# Mutating a minibinder against a Selenomonadaceae nucleotidyl transferase domain protein

The starting design is a helical minibinder of 78 residues that lays its third and fourth helices against the target, a polymerase nucleotidyl transferase domain-containing protein from Selenomonadaceae.

Target sequence: MLTIEEIKERVTPVLKAYDVKAAYLFGSYARGDATENSDVDIRVDSGNSSKLRGWAYGGLYLDLKEALDCELDLLTCLPKKDKPLSKYFLANLKKDEVQIYG

Starting binder sequence: MTLKELKEISLDRLAEALSKGKAKELKKYLDAVEKDDKELLSSFYNQMIKMAKGKEISLKDARKMVKLFFQNNFGYYN

Predicted starting complex, target first:
């Protein structure tokens, strides 16, 4: 199981290569209740990076997943409030997230 | 083609073509769609293969790549 510091170390070169503005850990790793089978949950703020256009977000996903060597859930935009569960997700995200880059 | 029509082409169809990585499978799918859809899907497939950099891509990963493309290029959130 990765530590938050190991996650930071592994993702930083990838995030820098894509000129990402900031990244945040969320979910079980951010809460401290991750297990060996937990996905790493990362939200990125692209900051309108010119290296994150078209299909480049797919490349970012694959490069991050490779660097972490585990399953990755990558969030690049916030969900809209079209369902009640979206409100709970957004509230928990804001409460729990931990900045890991930027 | 509208954003709804792109969604109706199915994330699964694009992801499945990419995950198999075979030109034969892509050709079978493209022959079954209209001309304008065929050109669009072929362009998406070629760009996904480019982003894969020769790696094998699972169906799960291919679906995530397609979702990320629509979320970040058309303002589509899910």
């Amino acid at each position: 199981m990765l530590t938050i510091e190991e996650i930071k170390e592994r993702v930083t070169p990838v995030l820098k290569a894509y000129d990402v503005k900031a990244a945040y850990l969320f979910g079980s790793y951010a809460r401290g209740d991750a297990t060996e089978n937990s996905d790493v949950d990362i939200r990125v703020d692209s900051g309108n990076s010119s290296k994150l256009r078209g299909w480049a977000y797919g490349g970012l996903y694959l490069d991050l997943k490779e660097a972490l060597d585990c399953e990755l859930d990558l969030l690049t935009c916030l969900p809209k409030k079209d369902k009640p569960l979206s409100k709970y997700f957004l509230a928990n995200l804001k409460k729990d997230e931990v900045q890991i880059y930027g | 083609m509208t954003l709804k029509e792109l969604k109706e082409i199915s994330l699964d169809r694009l992801a499945e073509a990419l995950s198999k990585g075979k030109a034969k499978e892509l050709k079978k799918y493209l022959d079954a769609v209209e001309k304008d859809d065929k050109e669009l899907l072929s362009s998406f497939y070629n760009q996904m293969i480019k982003m894969a950099k020769g790696k094998e891509i699972s169906l799960k990963d291919a679906r995530k790549m397609v979702k990320l493309f629509f979320q970040n290029n058309f303002g589509y959130y899910n």

The binder gathers Phe44, Gln47, Met48, Met51, Val66 and Phe69 around the target's Trp55. Further along that target helix, binder Met65 covers Gly58 and Leu62, while binder Leu68 lies against Tyr57 and Tyr61. Salt bridges line one edge, where binder Lys53, Lys55, Lys60 and Asp61 pair with target Asp63, Glu66, Glu71 and Lys65, respectively.

All structures here are computed, so every effect on binding is a prediction rather than a measurement. Each round mutates the reference, meaning the best design so far.

## Round 1: K55Y/L68V

Binder Lys55, in a loop, forms a salt bridge with target Glu66, and Leu68, on helix 4, rests against target Tyr57, Tyr61 and Thr76. After K55Y/L68V, the binder is predicted to bind far more loosely. The model cannot place it reliably on the target. Losing the charge or shortening the hydrophobic side chain could each be responsible.

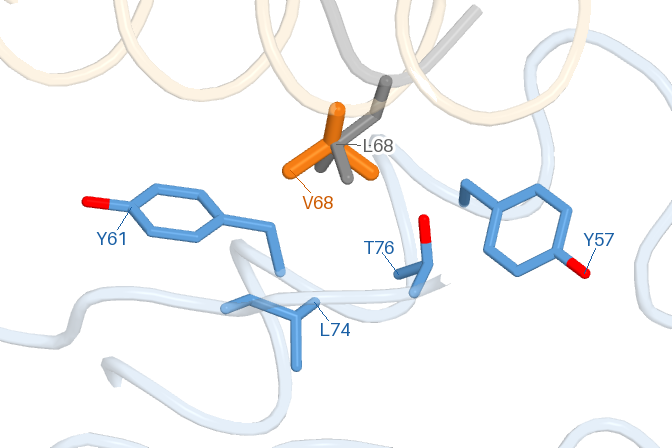
L68V beside target Tyr57, Tyr61, Leu74 and Thr76, with the old side chain gray, the new one orange and target residues blue. These views use one predicted model apiece and draw its polar contacts as dashes; only those that persist from model to model count as bonds in the text.

## Round 2: K53Y/L68T

Binder Leu68 now becomes threonine, and loop residue Lys53, the partner of target Asp63, becomes tyrosine. The modelled complex is much less tight than the reference. No dependable binding mode emerges. A small polar residue probably suits the target's tyrosine rings poorly, but again a salt bridge goes at the same time.

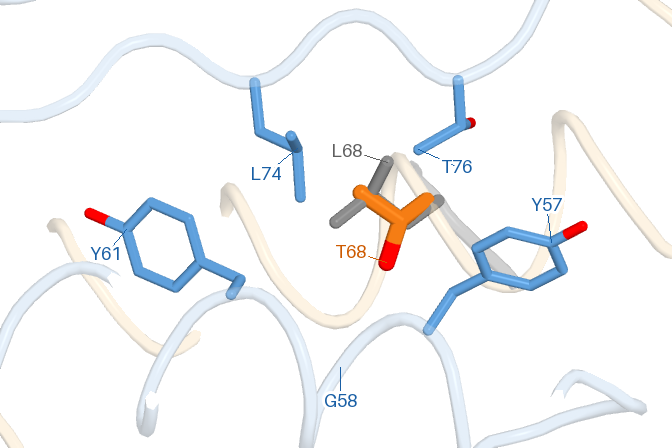
L68T with target Tyr57, Gly58, Tyr61, Leu74 and Thr76.

## Round 3: M65N

Met65, on binder helix 4, lies across target Gly58 and Leu62. The computed verdict on M65N is a large loss, and the binder's position becomes uncertain. Glycine leaves a hollow on a helix surface that a long nonpolar side chain can fill, and asparagine is probably too short and polar to do so.

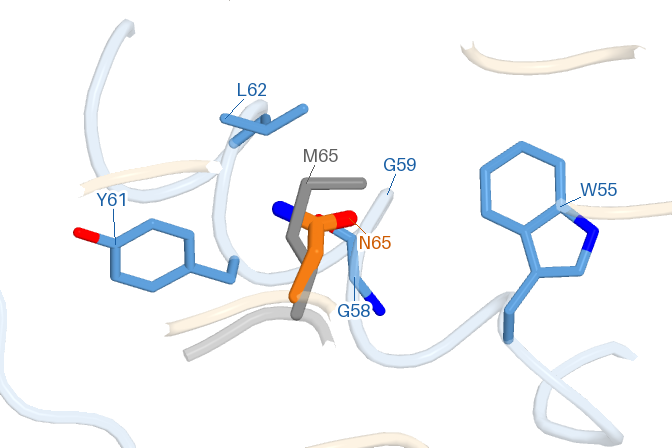
M65N with target Trp55, Gly58, Gly59, Tyr61 and Leu62.

## Round 4: N72L

Asn72, late in binder helix 4, touches target Tyr57 and hydrogen bonds to Thr76. With N72L, predicted binding is diminished, and there is no trustworthy complex to inspect. Leucine is similar in size but its side chain cannot hydrogen bond, which suggests that the polar link matters.

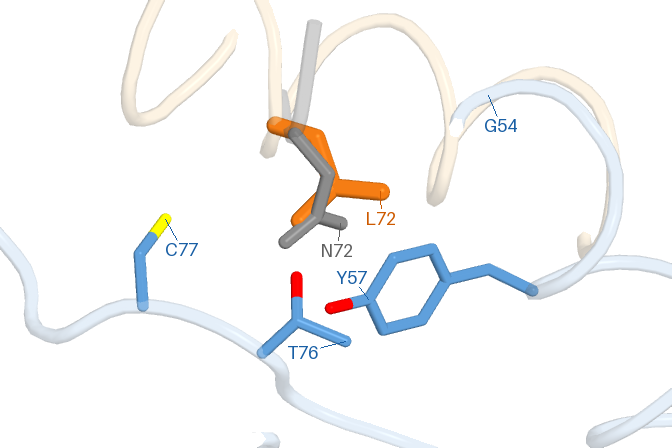
N72L with target Gly54, Tyr57, Thr76 and Cys77.

## Round 5: F69L

The ring of Phe69, on binder helix 4, sits against target Gly54 and Trp55. The F69L variant shows reduced binding in the model. Leu69 still reaches Trp55 but gives up Gly54. Elsewhere, binder Met65 gains contact with target Tyr61, and binder Lys53 loses its bridge to Asp63. The broad ring likely covers the backbone at the glycine better than leucine can.

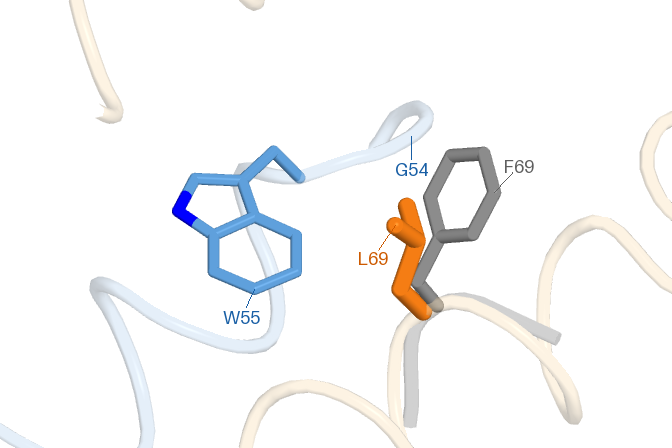
F69L with target Gly54 and Trp55.

## Round 6: M65Q/N73L

On binder helix 4, Met65 covers target Gly58 and Leu62, while Asn73 touches target Gly54 and hydrogen bonds to its backbone. M65Q/N73L is flagged for a large predicted loss of affinity, with no convincing placement of the binder. Glutamine has roughly methionine's length, so polarity may be the trouble, although removing the asparagine's hydrogen bond could also account for the result.

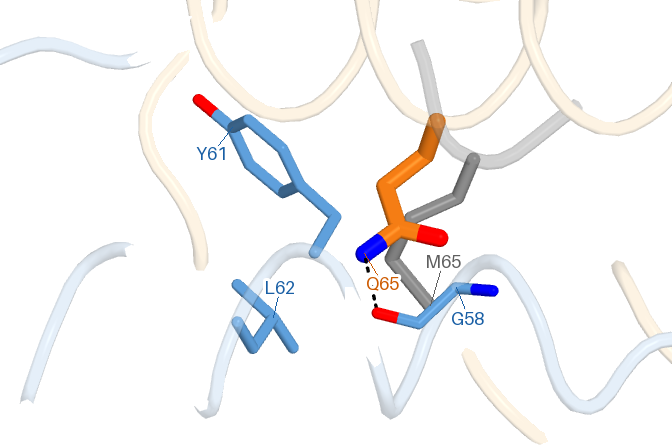
M65Q with target Gly58, Tyr61 and Leu62.

## Round 7: F44K

Phe44, on binder helix 3, is part of the wall around target Trp55. After F44K, the binder is expected to bind more loosely. Lys44 only grazes the tryptophan, and the bridges from binder Lys53 and Lys55 to target Asp63 and Glu66 disappear. A flexible, charged chain seems a poor substitute for the ring, and may let the binder shift.

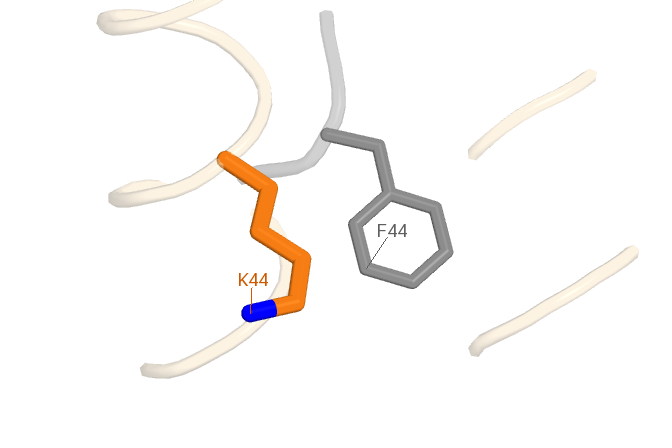
F44K, with the old binder laid onto the new pose and no target residue near enough to draw.

## Round 8: A52E

Ala52, at the end of binder helix 3, just brushes target Leu62. The A52E complex is computed to be less tight than the reference. Glu52 finds no lasting partner on the target, and binder Lys53 loses its bridge to Asp63. The added negative charge may compete for that lysine or be repelled by the acidic target surface.

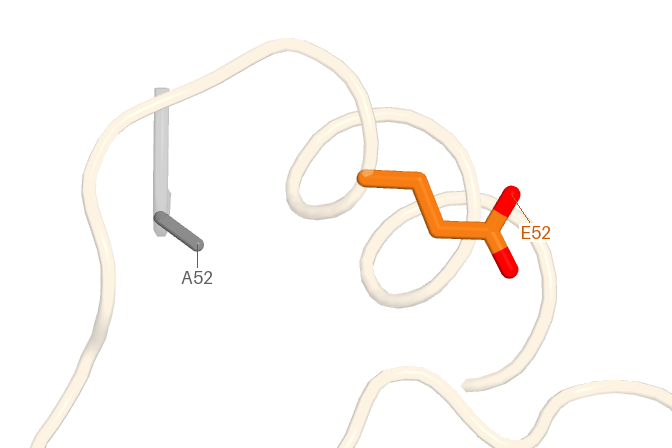
A52E, with the old binder superposed on the new pose and no target residue in drawing range.

## Round 9: D61E

Asp61, on binder helix 4, touches target Tyr61 and Lys65, with a hydrogen bond to the former and a salt bridge to the latter. It also lies near the like charge of target Glu71. The predicted verdict on D61E is a large gain.

Glu61 keeps the packing and the salt bridge, and now reaches target Leu62. The hydrogen bond is gone, but so is the close approach to Glu71, and binder Tyr77 picks up target Pro79. The extra methylene probably adds nonpolar contact while letting the carboxylate escape repulsion. This variant replaces the starting design as the reference.

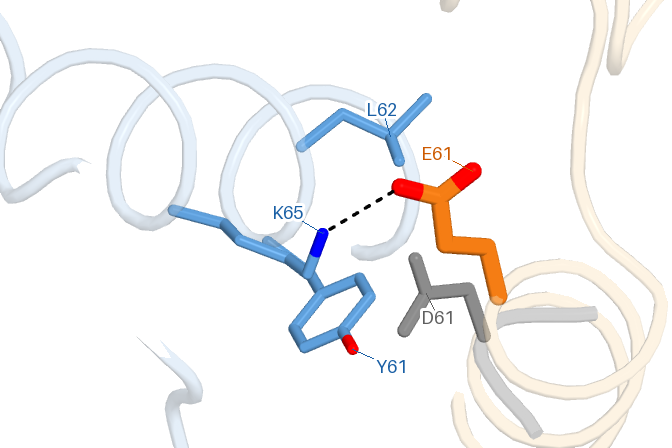
D61E with target Tyr61, Leu62 and Lys65.

## Round 10: M48V

Met48, on binder helix 3, presses against target Trp55. In the M48V mutant, predicted binding is sharply diminished, and the model settles on no reliable arrangement. Valine probably falls short of the indole ring, and its β-branched shape is also less favorable in a helix.

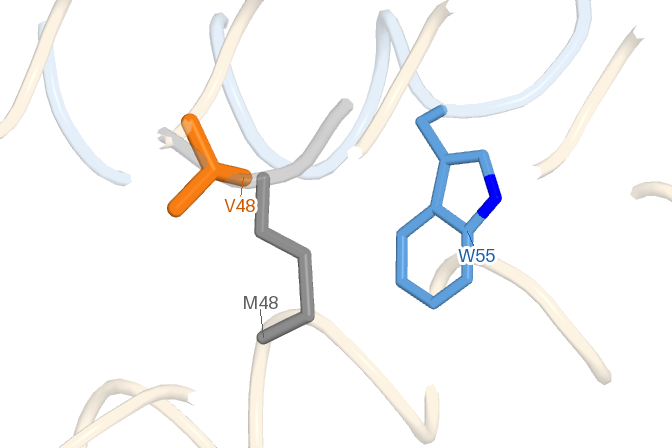
M48V with target Trp55.

## Round 11: L11R

Leu11 belongs to binder helix 1 and has no persistent contact with the target. The L11R variant shows essentially unchanged binding in the model. Arginine does not engage the target either, which likely explains the indifference. The mutation is not carried forward.

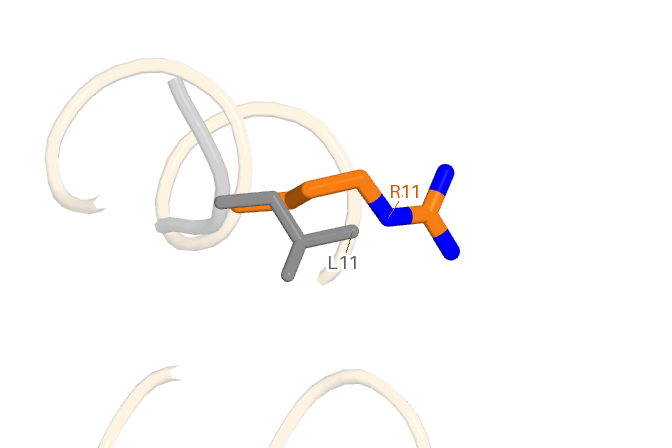
L11R, with no target residue close enough to draw.

## Round 12: Q47Y/F69L

Gln47, on binder helix 3, leans on target Trp55, and binder Phe69 covers Gly54 and Trp55. The prediction flags Q47Y/F69L as a large affinity loss, leaving the new contacts unresolved. F69L was already unfavorable alone in the starting design. A bulky tyrosine may add crowding around the tryptophan, but its effect is not isolated.

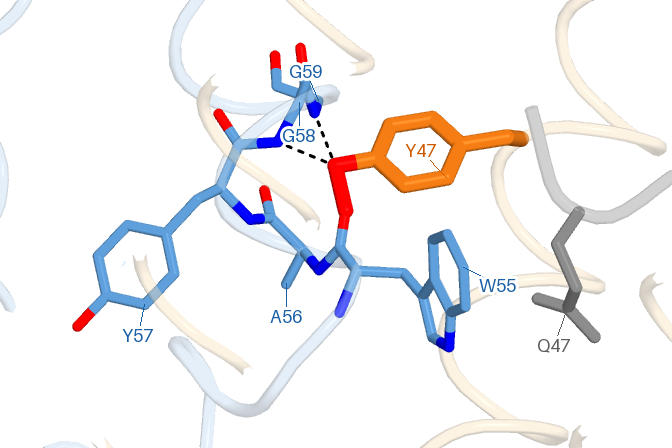
Q47Y with the target stretch from Trp55 to Gly59.

## Round 13: M65I

Binder Met65, over target Gly58 and Leu62, now becomes isoleucine. After M65I, the binder is predicted to hold on more loosely. Ile65 keeps those contacts and adds target Trp55, while binder Met51 gains Gly58, so the contacts alone do not explain the loss. Staying nonpolar may preserve a defined complex where asparagine did not, with the unbranched methionine still fitting more comfortably.

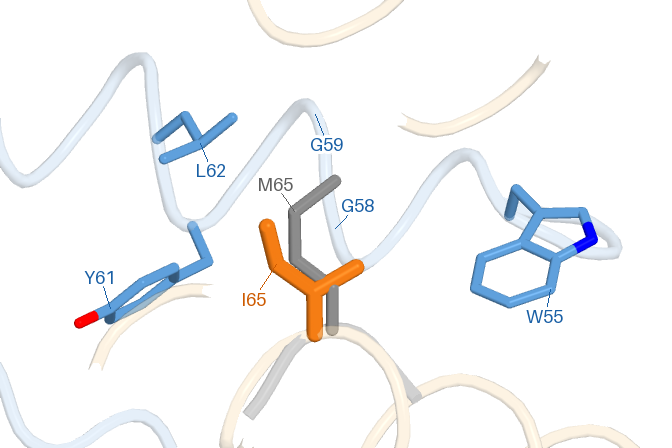
M65I with target Trp55, Gly58, Gly59, Tyr61 and Leu62.

## Round 14: L68W/Q71E

On binder helix 4, Leu68 meets target Tyr57, Tyr61 and Thr76, and Gln71 skims target Thr76 and Cys77. The L68W/Q71E complex is modelled as far weaker than the reference, and its geometry is uncertain. Tryptophan may be too large for the site, or the new charge may be unwelcome; the pair cannot tell us which.

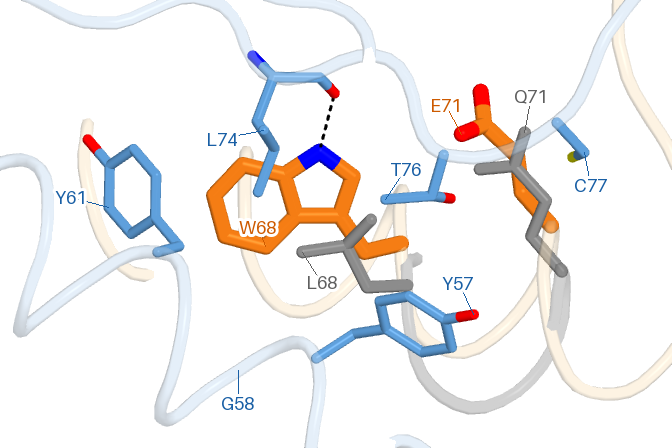
L68W/Q71E with target Tyr57, Tyr61, Leu74, Thr76 and Cys77.

## Round 15: M51V/F69Q

Met51, on binder helix 3, spans target Trp55 and Gly59, while binder Phe69 spans Gly54 and Trp55. For M51V/F69Q, the computed verdict is a large loss, without a credible docked structure. Both mutations strip nonpolar surface from around the tryptophan, which is a plausible cause, though their shares are unknown.

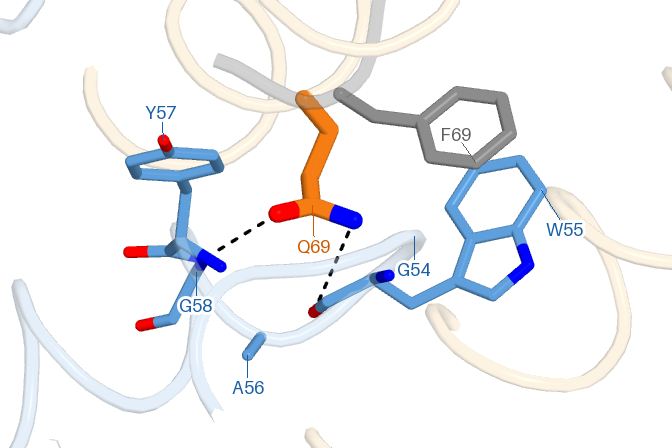
F69Q with the target stretch from Gly54 to Gly58.

## Round 16: F44R/Y77L

Binder Phe44 contacts target Trp55, and Tyr77, in the binder's C-terminal loop, rests on target Leu78 and Pro79 in the current reference. With F44R/Y77L, expected binding is greatly diminished, and the binder cannot be positioned with confidence. Arginine may share lysine's drawbacks beside the tryptophan, and losing the tyrosine ring could contribute too.

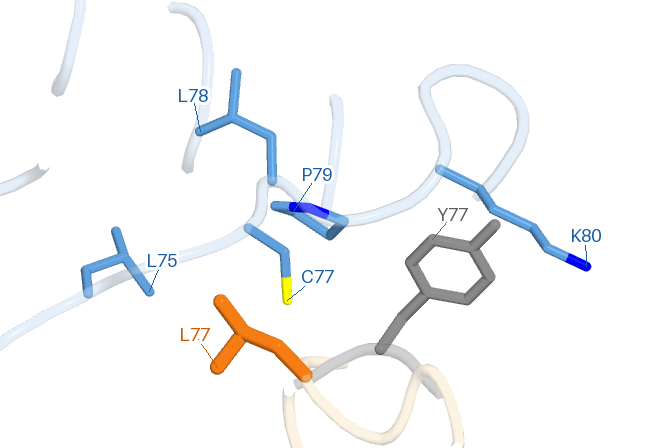
Y77L with target Leu75, Cys77, Leu78, Pro79 and Lys80.

## Round 17: R13Y/N46D

Neither Arg13, on binder helix 1, nor Asn46, on helix 3, keeps any regular contact with the target. The R13Y/N46D variant shows improved predicted binding. Tyr13 and Asp46 also stay off the interface, so contacts offer no explanation. An effect on the binder's fold or overall charge is conceivable, but neither mutation can be credited alone. Both join D61E in the new reference.

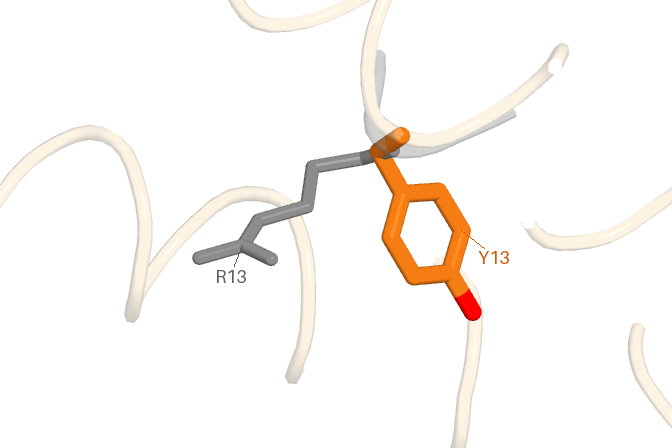
R13Y, with no target residue near enough to show.

## Round 18: L68F

Binder Leu68, against target Tyr57, Tyr61 and Thr76, becomes phenylalanine. The prediction flags L68F as making little difference to affinity. Phe68 retains those contacts and extends to target Leu74. The site apparently has room for a phenyl ring, but the added contact brings no clear benefit, and the reference keeps leucine.

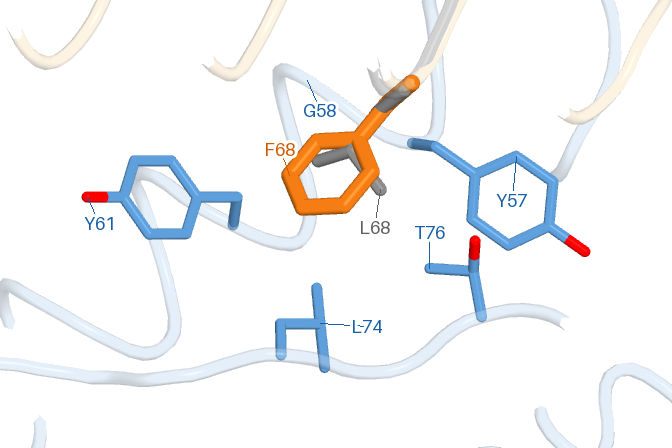
L68F with target Tyr57, Gly58, Tyr61, Leu74 and Thr76.

## The final design: R13Y/N46D/D61E

The best design overall comes from round 17. Its interface is modelled with confidence, and it is predicted to bind far better than the starting design.

Final binder sequence: MTLKELKEISLDYLAEALSKGKAKELKKYLDAVEKDDKELLSSFYDQMIKMAKGKEISLKEARKMVKLFFQNNFGYYN

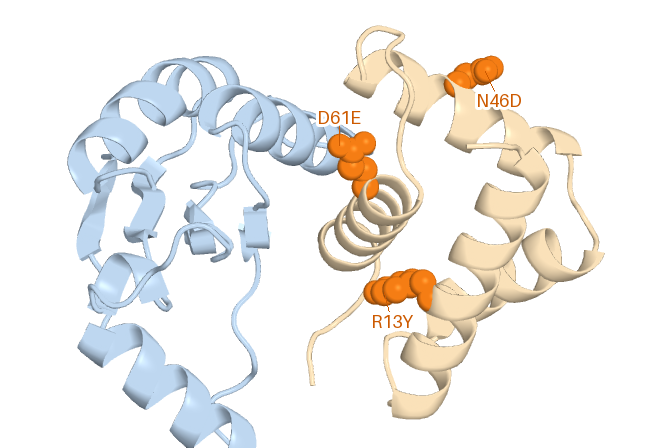
The whole final complex, with the target pale blue, the binder pale orange and the side chains changed by R13Y/N46D/D61E as orange spheres.

## What this target wants from a binder

The predictions favor large, nonpolar side chains around target Trp55 and the nearby glycines. Binder Phe44, Met48, Met65 and Phe69 carry this patch, and each loses predicted affinity when replaced alone. Keep the rings at 44 and 69 and the long, flexible chains at 48 and 65. Avoid charged or polar replacements there, and be wary even of shorter or branched hydrophobic ones.

Against target Tyr57 and Tyr61, binder position 68 accepts leucine or phenylalanine. Valine, threonine and tryptophan appear only in unfavorable double mutants, so the case against them is less direct. Next to this site, the models prefer binder Asn72, with its hydrogen bond to target Thr76, over leucine.

At the charged edge, the clearest predicted gain is glutamate at binder position 61, which pairs with target Lys65, reaches Leu62 and stays clear of Glu71. Binder Lys53 and Lys55 seem worth keeping opposite target Asp63 and Glu66, although neither is mutated alone, and glutamate at neighboring position 52 is disfavored.